Q: What is the target, and where does the binder sit?

A: It is a nucleotidyltransferase domain-containing protein from Eubacteriales, possibly just one domain of it. The binder, a 94-residue minibinder with two main helices, lies across a site made of strands, helices and loops. All structures and binding outcomes here are computed, not measured.

Q: Take these as the starting sequences.

Target: MNLDLLPVSDISTLTLPKRFPEALQEALTKIDAHHKEMGLVYVCLFGSAARGEAEFGSDLDLLLLTNSESEKEVRLKVLEYEIGDDTSYVPVQVTVRRLCRFLDPESDVCGFNASIAPDLIVLRRYDDDSL

Binder: GEDEKMTKKEKLKLLFDNFRRRIAKQFYRLIVALPVMMKKLQKKMKKMKKKGSDDDESEIRKKMKQFIEFLFDGLESLMMIVIKMLRRFKKIMR

Modelled complex:
Amino acid sequence: MNLDLLPVSDISTLTLPKRFPEALQEALTKIDAHHKEMGLVYVCLFGSAARGEAEFGSDLDLLLLTNSESEKEVRLKVLEYEIGDDTSYVPVQVTVRRLCRFLDPESDVCGFNASIAPDLIVLRRYDDDSL
Amino acid sequence: GEDEKMTKKEKLKLLFDNFRRRIAKQFYRLIVALPVMMKKLQKKMKKMKKKGSDDDESEIRKKMKQFIEFLFDGLESLMMIVIKMLRRFKKIMR
């Protein structure tokens, strides 16, 4: 999987149910504000929302790919900053993975990474540290 | 809109409905993974039978560690769902 080849998509290009764009934007605004502390490289959409198949009651599934040594510490920051906890009542689900683990086929023990890879939409790429 | 004026009862209903669905979805993902893990273990065991047992204990130990890590990651995900539900519950009740 080569995430650098995927274009960065804007929320306006997505086919989403009522309130999903607002909930996604609220989550992304908080992610943008804290991405350096969380060591984030990519933020991706997957699942039914990424396939354009989301309906009322569907989850909004986000994948946060981090260079942090500790996924647990990043998950705690997701909780601390209330990412995905807004009042829009859209069920936002945030999944955190280390980028190196996500890209390693041997780490995909149960095929989860392979199952979501065809649908991934990149919403953020924070690769500006090359400065 | 009418969403801005939701009652406490309506907020709680949505919270618990979302919580139940997220928990069920997470359990379903774990259950779908079990057959995949079993197939991988069976393939590795068949290979060790053909070659003998020179590295069989090390490879089995490696696969078991990977499986245990997967289970702990799933457990952490479930804990995150519970914590978010409780935080939202507190906010609604205040």

How would N18A/K40N change the binder's engagement with the target?

A: Predicted engagement is about unchanged. In the binder's first helix, Asn18 packs against target Pro91, which alanine only grazes. Lys40 hydrogen-bonds to the backbone of target Asp108, while asparagine finds no steady partner. Neither original contact seems essential here, and the starting design remains the current lead.

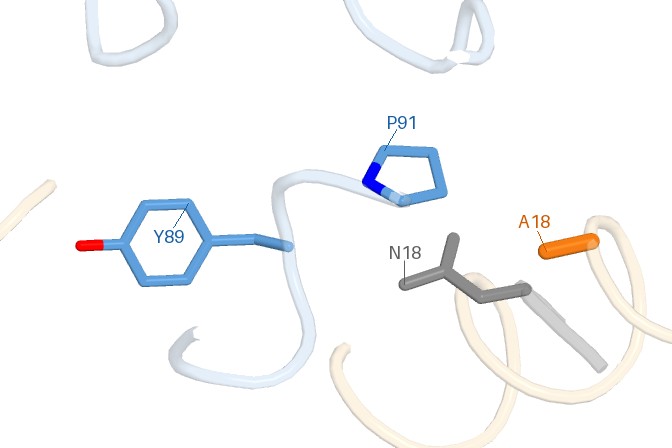
N18A near target Tyr89 and Pro91, with the old side chain gray, the new one orange and target residues blue. Here and below, any dashes link polar atoms that lie close in one sampled model; the discussion ignores those that don't recur across predictions.

Q: Summarise the binding consequence of R22A/E69Q.

A: Enhanced predicted binding, making this the current lead. Binder Arg22 gives up packing on target Pro91 and a hydrogen bond to the Val92 backbone, and alanine just brushes Gln93. In the second helix, Glu69 has no steady partner, while Gln69 lightly touches target Arg101. These contacts don't explain the gain, and neither swap can be credited alone.

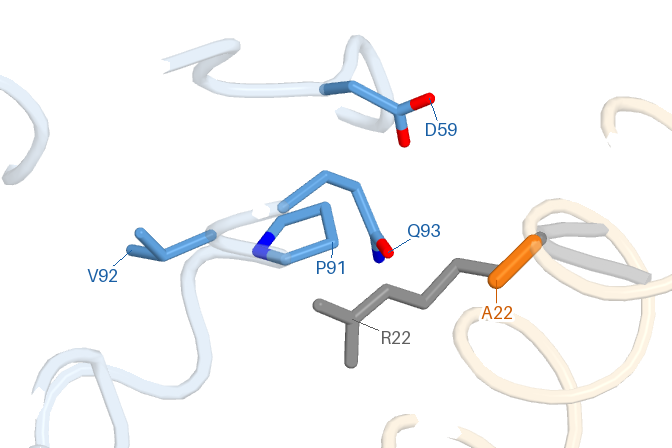
R22A with target Asp59, Pro91, Val92 and Gln93.

Q: Is the E76S/R88E variant going to bind worse?

A: No, about equally in the prediction, so it isn't kept. Binder Glu76 loses its salt bridge to target Arg75, though serine packs there. Binder Arg88 hardly touches target Asp85 in this lead, and glutamate puts like charge beside Asp85 and Asp86. A new salt bridge from binder Asp73 to target Arg97 may compensate.

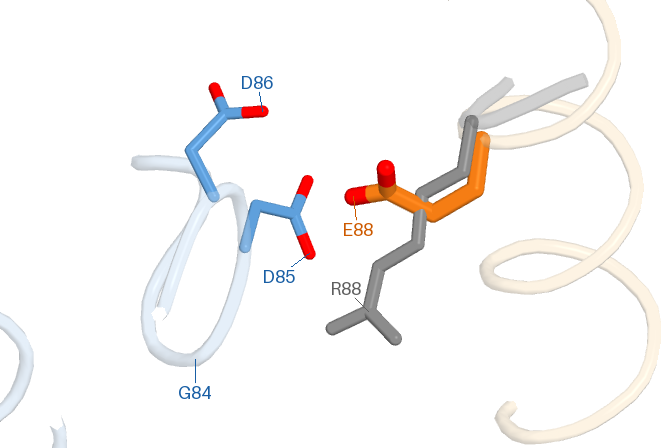
R88E beside target Gly84, Asp85 and Asp86.

Q: How would N18D/R88L change engagement?

A: It weakens predicted engagement and is dropped. In the lead, binder Asn18 hydrogen-bonds to the backbone of target Tyr89 and packs on Pro91, while binder Arg88 skims Asp85. The variant has no reliable pose to compare. Aspartate cannot donate asparagine's hydrogen bond and leucine may suit an acidic loop poorly, but either explanation is a guess.

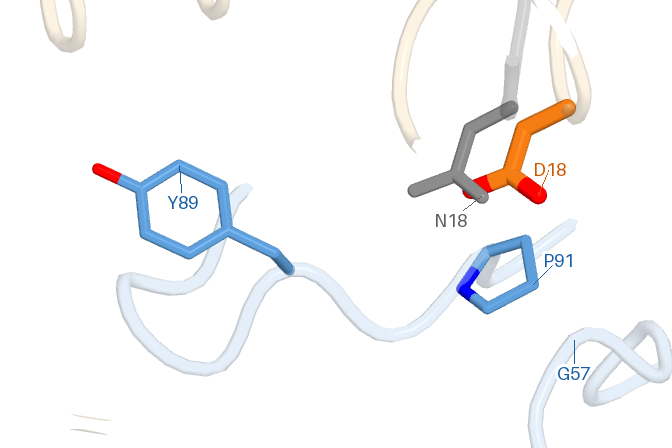
N18D with target Gly57, Tyr89 and Pro91.

Q: What is the binding consequence of K11E/Q66H?

A: Enhanced binding is predicted, and both swaps join the lead. Binder Lys11, in the first helix, packs on target Tyr89, which glutamate barely reaches. Binder Gln66, in the second, hydrogen-bonds to the target's Glu106 backbone and packs on Val109, whereas histidine only brushes these and Ser107. A like-charge encounter between binder Glu59 and target Glu106 disappears, but the contacts give no clear cause.

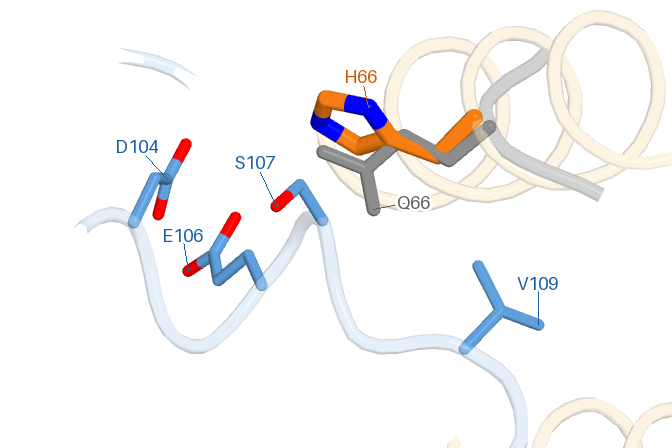
Q66H with target Asp104, Glu106, Ser107 and Val109.

Q: Is M37G going to bind worse?

A: No, better by prediction, and it becomes the current lead. Met37, in the binder's first helix, packs on target Val109, while glycine just grazes Val109 and Cys110. Binder Ala33 now packs on Cys110, and binder Asp73 on target Arg97. Removing bulk may let the helix settle against this loop.

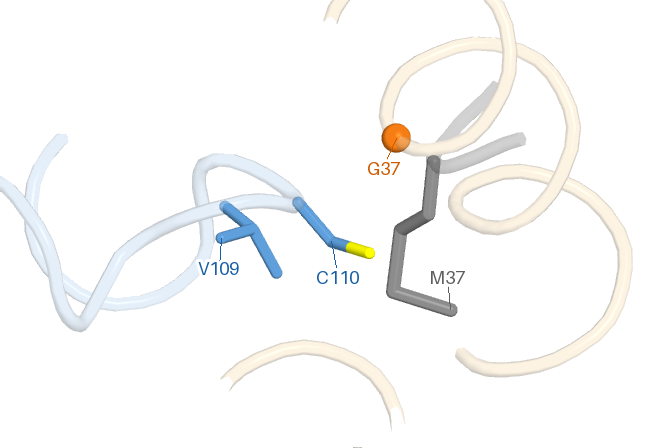
M37G facing target Val109 and Cys110.

Q: How would R87Q change engagement?

A: It weakens modelled engagement, so arginine stays. Late in the binder's second helix, Arg87 hydrogen-bonds to the backbone of target Leu79, packs on Glu82 and forms a salt bridge with Asp85. Shorter, neutral glutamine retains only a faint touch on Leu79. This acidic patch appears to want both reach and positive charge.

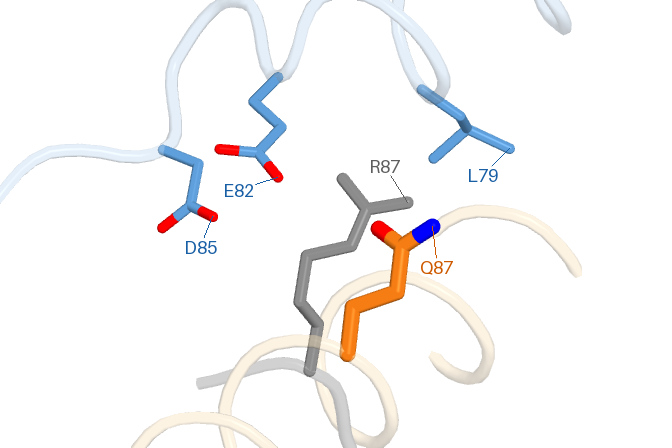
R87Q with target Leu79, Glu82 and Asp85.

Q: Summarise the consequence of R88Q next door.

A: Reduced predicted binding, and the lead stands. Binder Arg88 now hydrogen-bonds to the backbone of target Asp85 and packs on Thr87 and Ser88. Glutamine keeps the bond but loses the packing, and binder Glu11 also loses hold of target Ser88. Arginine's length may matter more now than when the glutamate variant was tolerated, since it then made little contact.

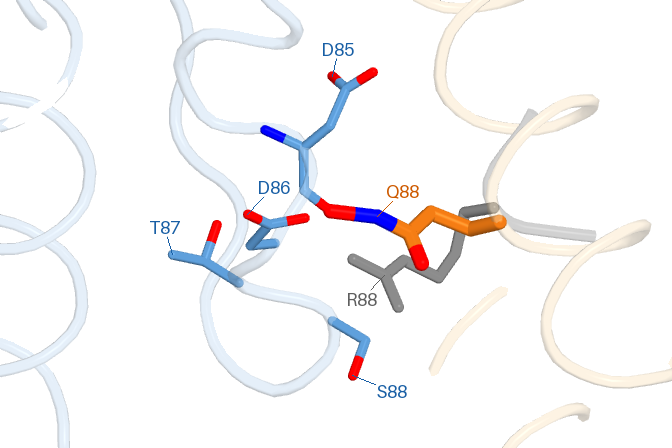
R88Q along target Asp85, Asp86, Thr87 and Ser88.

Q: Is E76A/S77Q going to bind worse?

A: No, it is expected to bind better, and it takes over as lead. Midway along the binder's second helix, Ala76 replaces glutamate's salt bridge to target Arg75 with packing. Ser77 has no steady contact, but the longer Gln77 hydrogen-bonds to the backbone of target Val94. Reaching that strand is a plausible benefit, though the swaps aren't separated.

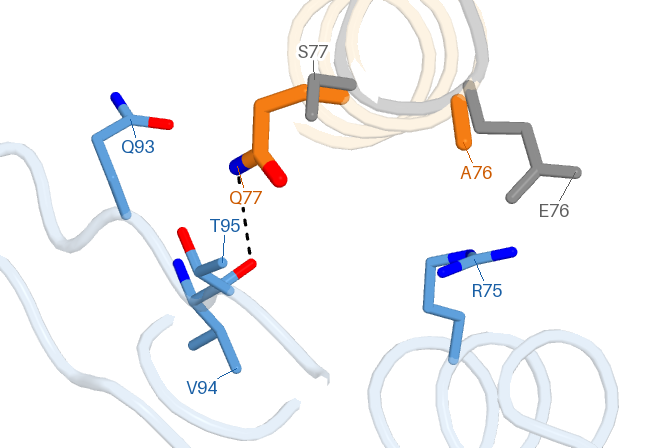
E76A/S77Q with target Arg75, Gln93, Val94 and Thr95.

Q: How would E4D/K5Q change engagement?

A: Predicted engagement stays much the same, and the lead is retained. In the binder's opening loop, Glu4 makes a backbone hydrogen bond to target Tyr89 that Asp4 lacks. Position 5 hardly touches Tyr89 either way. New contacts from binder Val36 and Lys40 to the target's loop around Val109 may offset the loss.

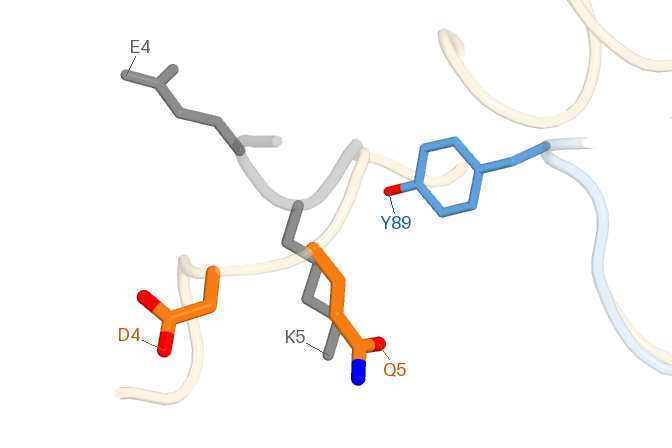
E4D/K5Q near target Tyr89, with the old binder laid onto the new pose.

Q: What is the binding consequence of A33G?

A: Enhanced predicted binding, giving a new lead. Binder Ala33 packs on target Cys110, which glycine scarcely touches. However, binder Val36 now packs on Cys110, Lys40 on target Val109, and Arg29 forms a salt bridge with target Asp61. As at position 37, one helical turn away, a smaller residue may help its neighbors seat.

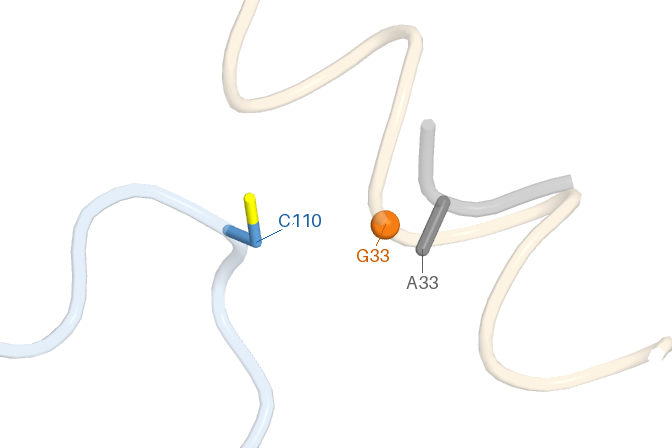
A33G facing target Cys110.

Q: Is V36I going to bind worse?

A: No, about equally in the model, so valine stays. Both side chains are branched and hydrophobic, and both pack from the binder's first helix onto target Cys110. The extra carbon seems to add nothing.

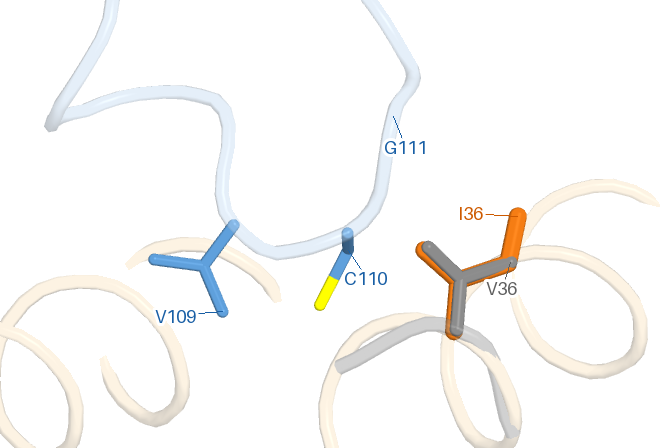
V36I with target Val109, Cys110 and Gly111.

Q: How would K84P/R88L change engagement?

A: It greatly weakens predicted engagement and is discarded. In the lead, binder Lys84 hydrogen-bonds to the backbone of target Ile83, and binder Arg88 holds Asp85, Thr87 and Ser88. The variant yields no trustworthy pose. Proline probably disrupts the second helix, while leucine lacks arginine's hydrogen-bonding group, so both could contribute.

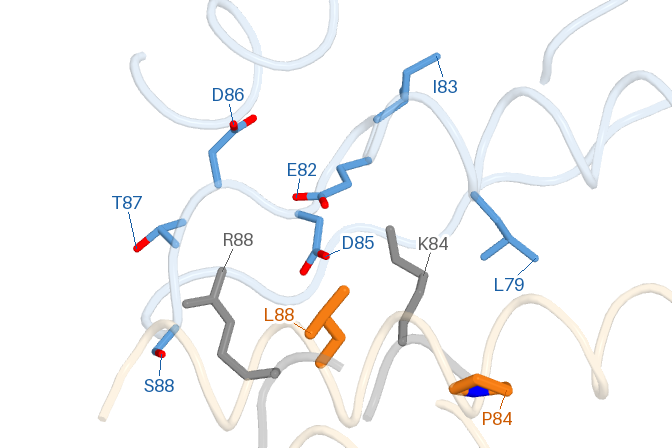
K84P/R88L laid onto the earlier design's pose, with target Leu79, Glu82, Ile83 and Asp85 through Ser88.

Q: Summarise the consequence of E59K/A76G.

A: Greatly reduced predicted binding, so neither swap is kept. Binder Glu59 is again near the like charge of target Glu106, but lysine finds no steady partner. Gly76 loses most of alanine's packing on target Arg75, and binder Arg29, Val36 and Lys40 lose contacts too. Glycine may loosen the second helix, although the charge reversal could also be responsible.

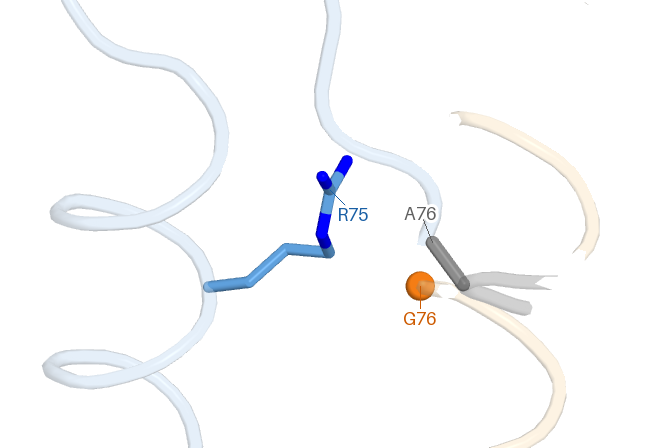
A76G beside target Arg75.

Q: Is E2G/A22S going to bind worse?

A: No, predicted binding is about equal, and the lead stays. Binder position 2, in the opening loop, has no steady contact either way. Binder Ser22 hydrogen-bonds to target Asp59 and Gln93, which alanine only brushes. Those bonds may merely replace bonds to water, and binder Arg87 loses its packing on target Glu82.

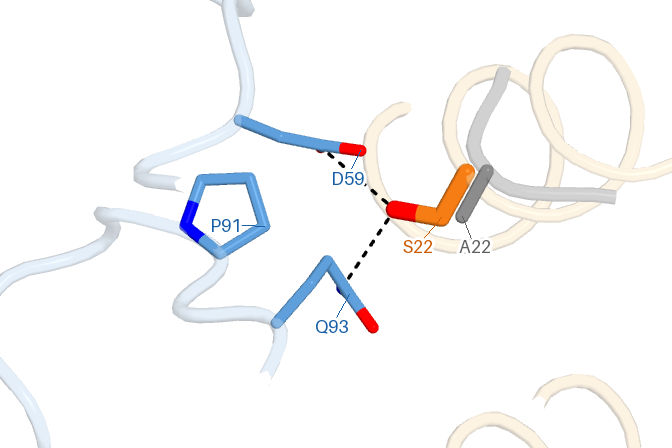
A22S with target Asp59, Pro91 and Gln93.

Q: How would V36M/F70I change engagement?

A: It sharply weakens predicted engagement and isn't adopted. Binder Val36 and Phe70 pack on target Cys110 from different helices. Met36 only skims Val109 and Cys110, while Ile70 still packs on Cys110. Farther away, binder Glu11 and Leu14 lose target Ser88 and Phe56. Altered shape around Cys110 may shift the whole binder, but the blame can't be divided.

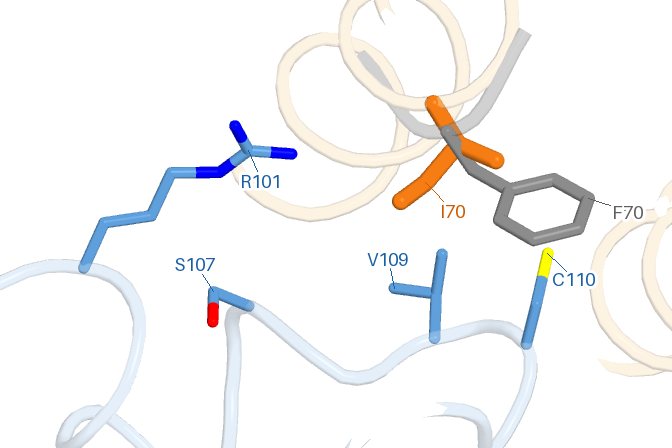
F70I with target Arg101, Ser107, Val109 and Cys110.

Q: Which design is best overall?

A: The lead that emerges from A33G, carrying K11E/R22A/A33G/M37G/Q66H/E69Q/E76A/S77Q. It is predicted to bind far better than the start, with a confidently modelled interface.

Its sequence is: GEDEKMTKKEELKLLFDNFRRAIAKQFYRLIVGLPVGMKKLQKKMKKMKKKGSDDDESEIRKKMKHFIQFLFDGLAQLMMIVIKMLRRFKKIMR

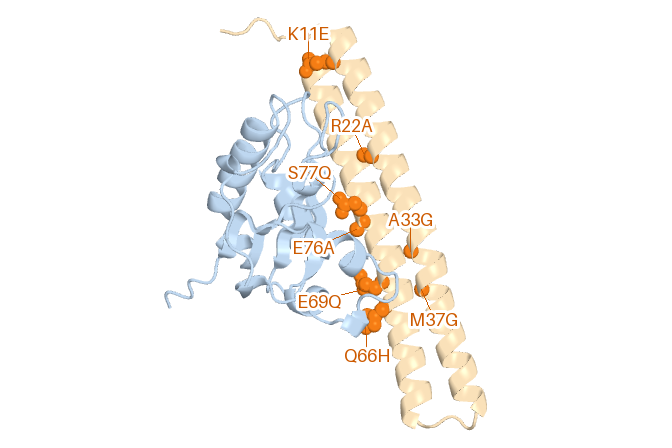
The whole final complex, target pale blue and binder pale orange, with side chains that differ from the start as orange spheres.

Q: What does this target want from a binder?

A: At the target's Val109 and Cys110, the predictions favor hydrophobic packing with room to approach. That means glycine at binder positions 33 and 37, valine or isoleucine at 36, and Phe67 and Phe70 alongside. The target's acidic stretch from Glu82 to Asp86 suits long, positive side chains, with single swaps supporting binder Arg87 and Arg88.

Other features of the best model are less directly tested. Binder Lys25 and Arg29 pair with target Asp61, and binder Asp73 with target Arg97 and Arg101. Binder Ala76 rests on target Arg75, Gln77 hydrogen-bonds to target Val94 and Thr95, and Met80 and Ile83 cover target Leu79. A small residue suffices at binder position 22.

The predictions argue against glutamine at binder position 87 or 88. They also disfavor, though only in paired swaps, proline at 84, leucine at 88, aspartate at 18, glycine at 76 with lysine at 59, and methionine at 36 with isoleucine at 70. Overall, they favor side chains that let both helices seat well, even at the cost of an individual contact.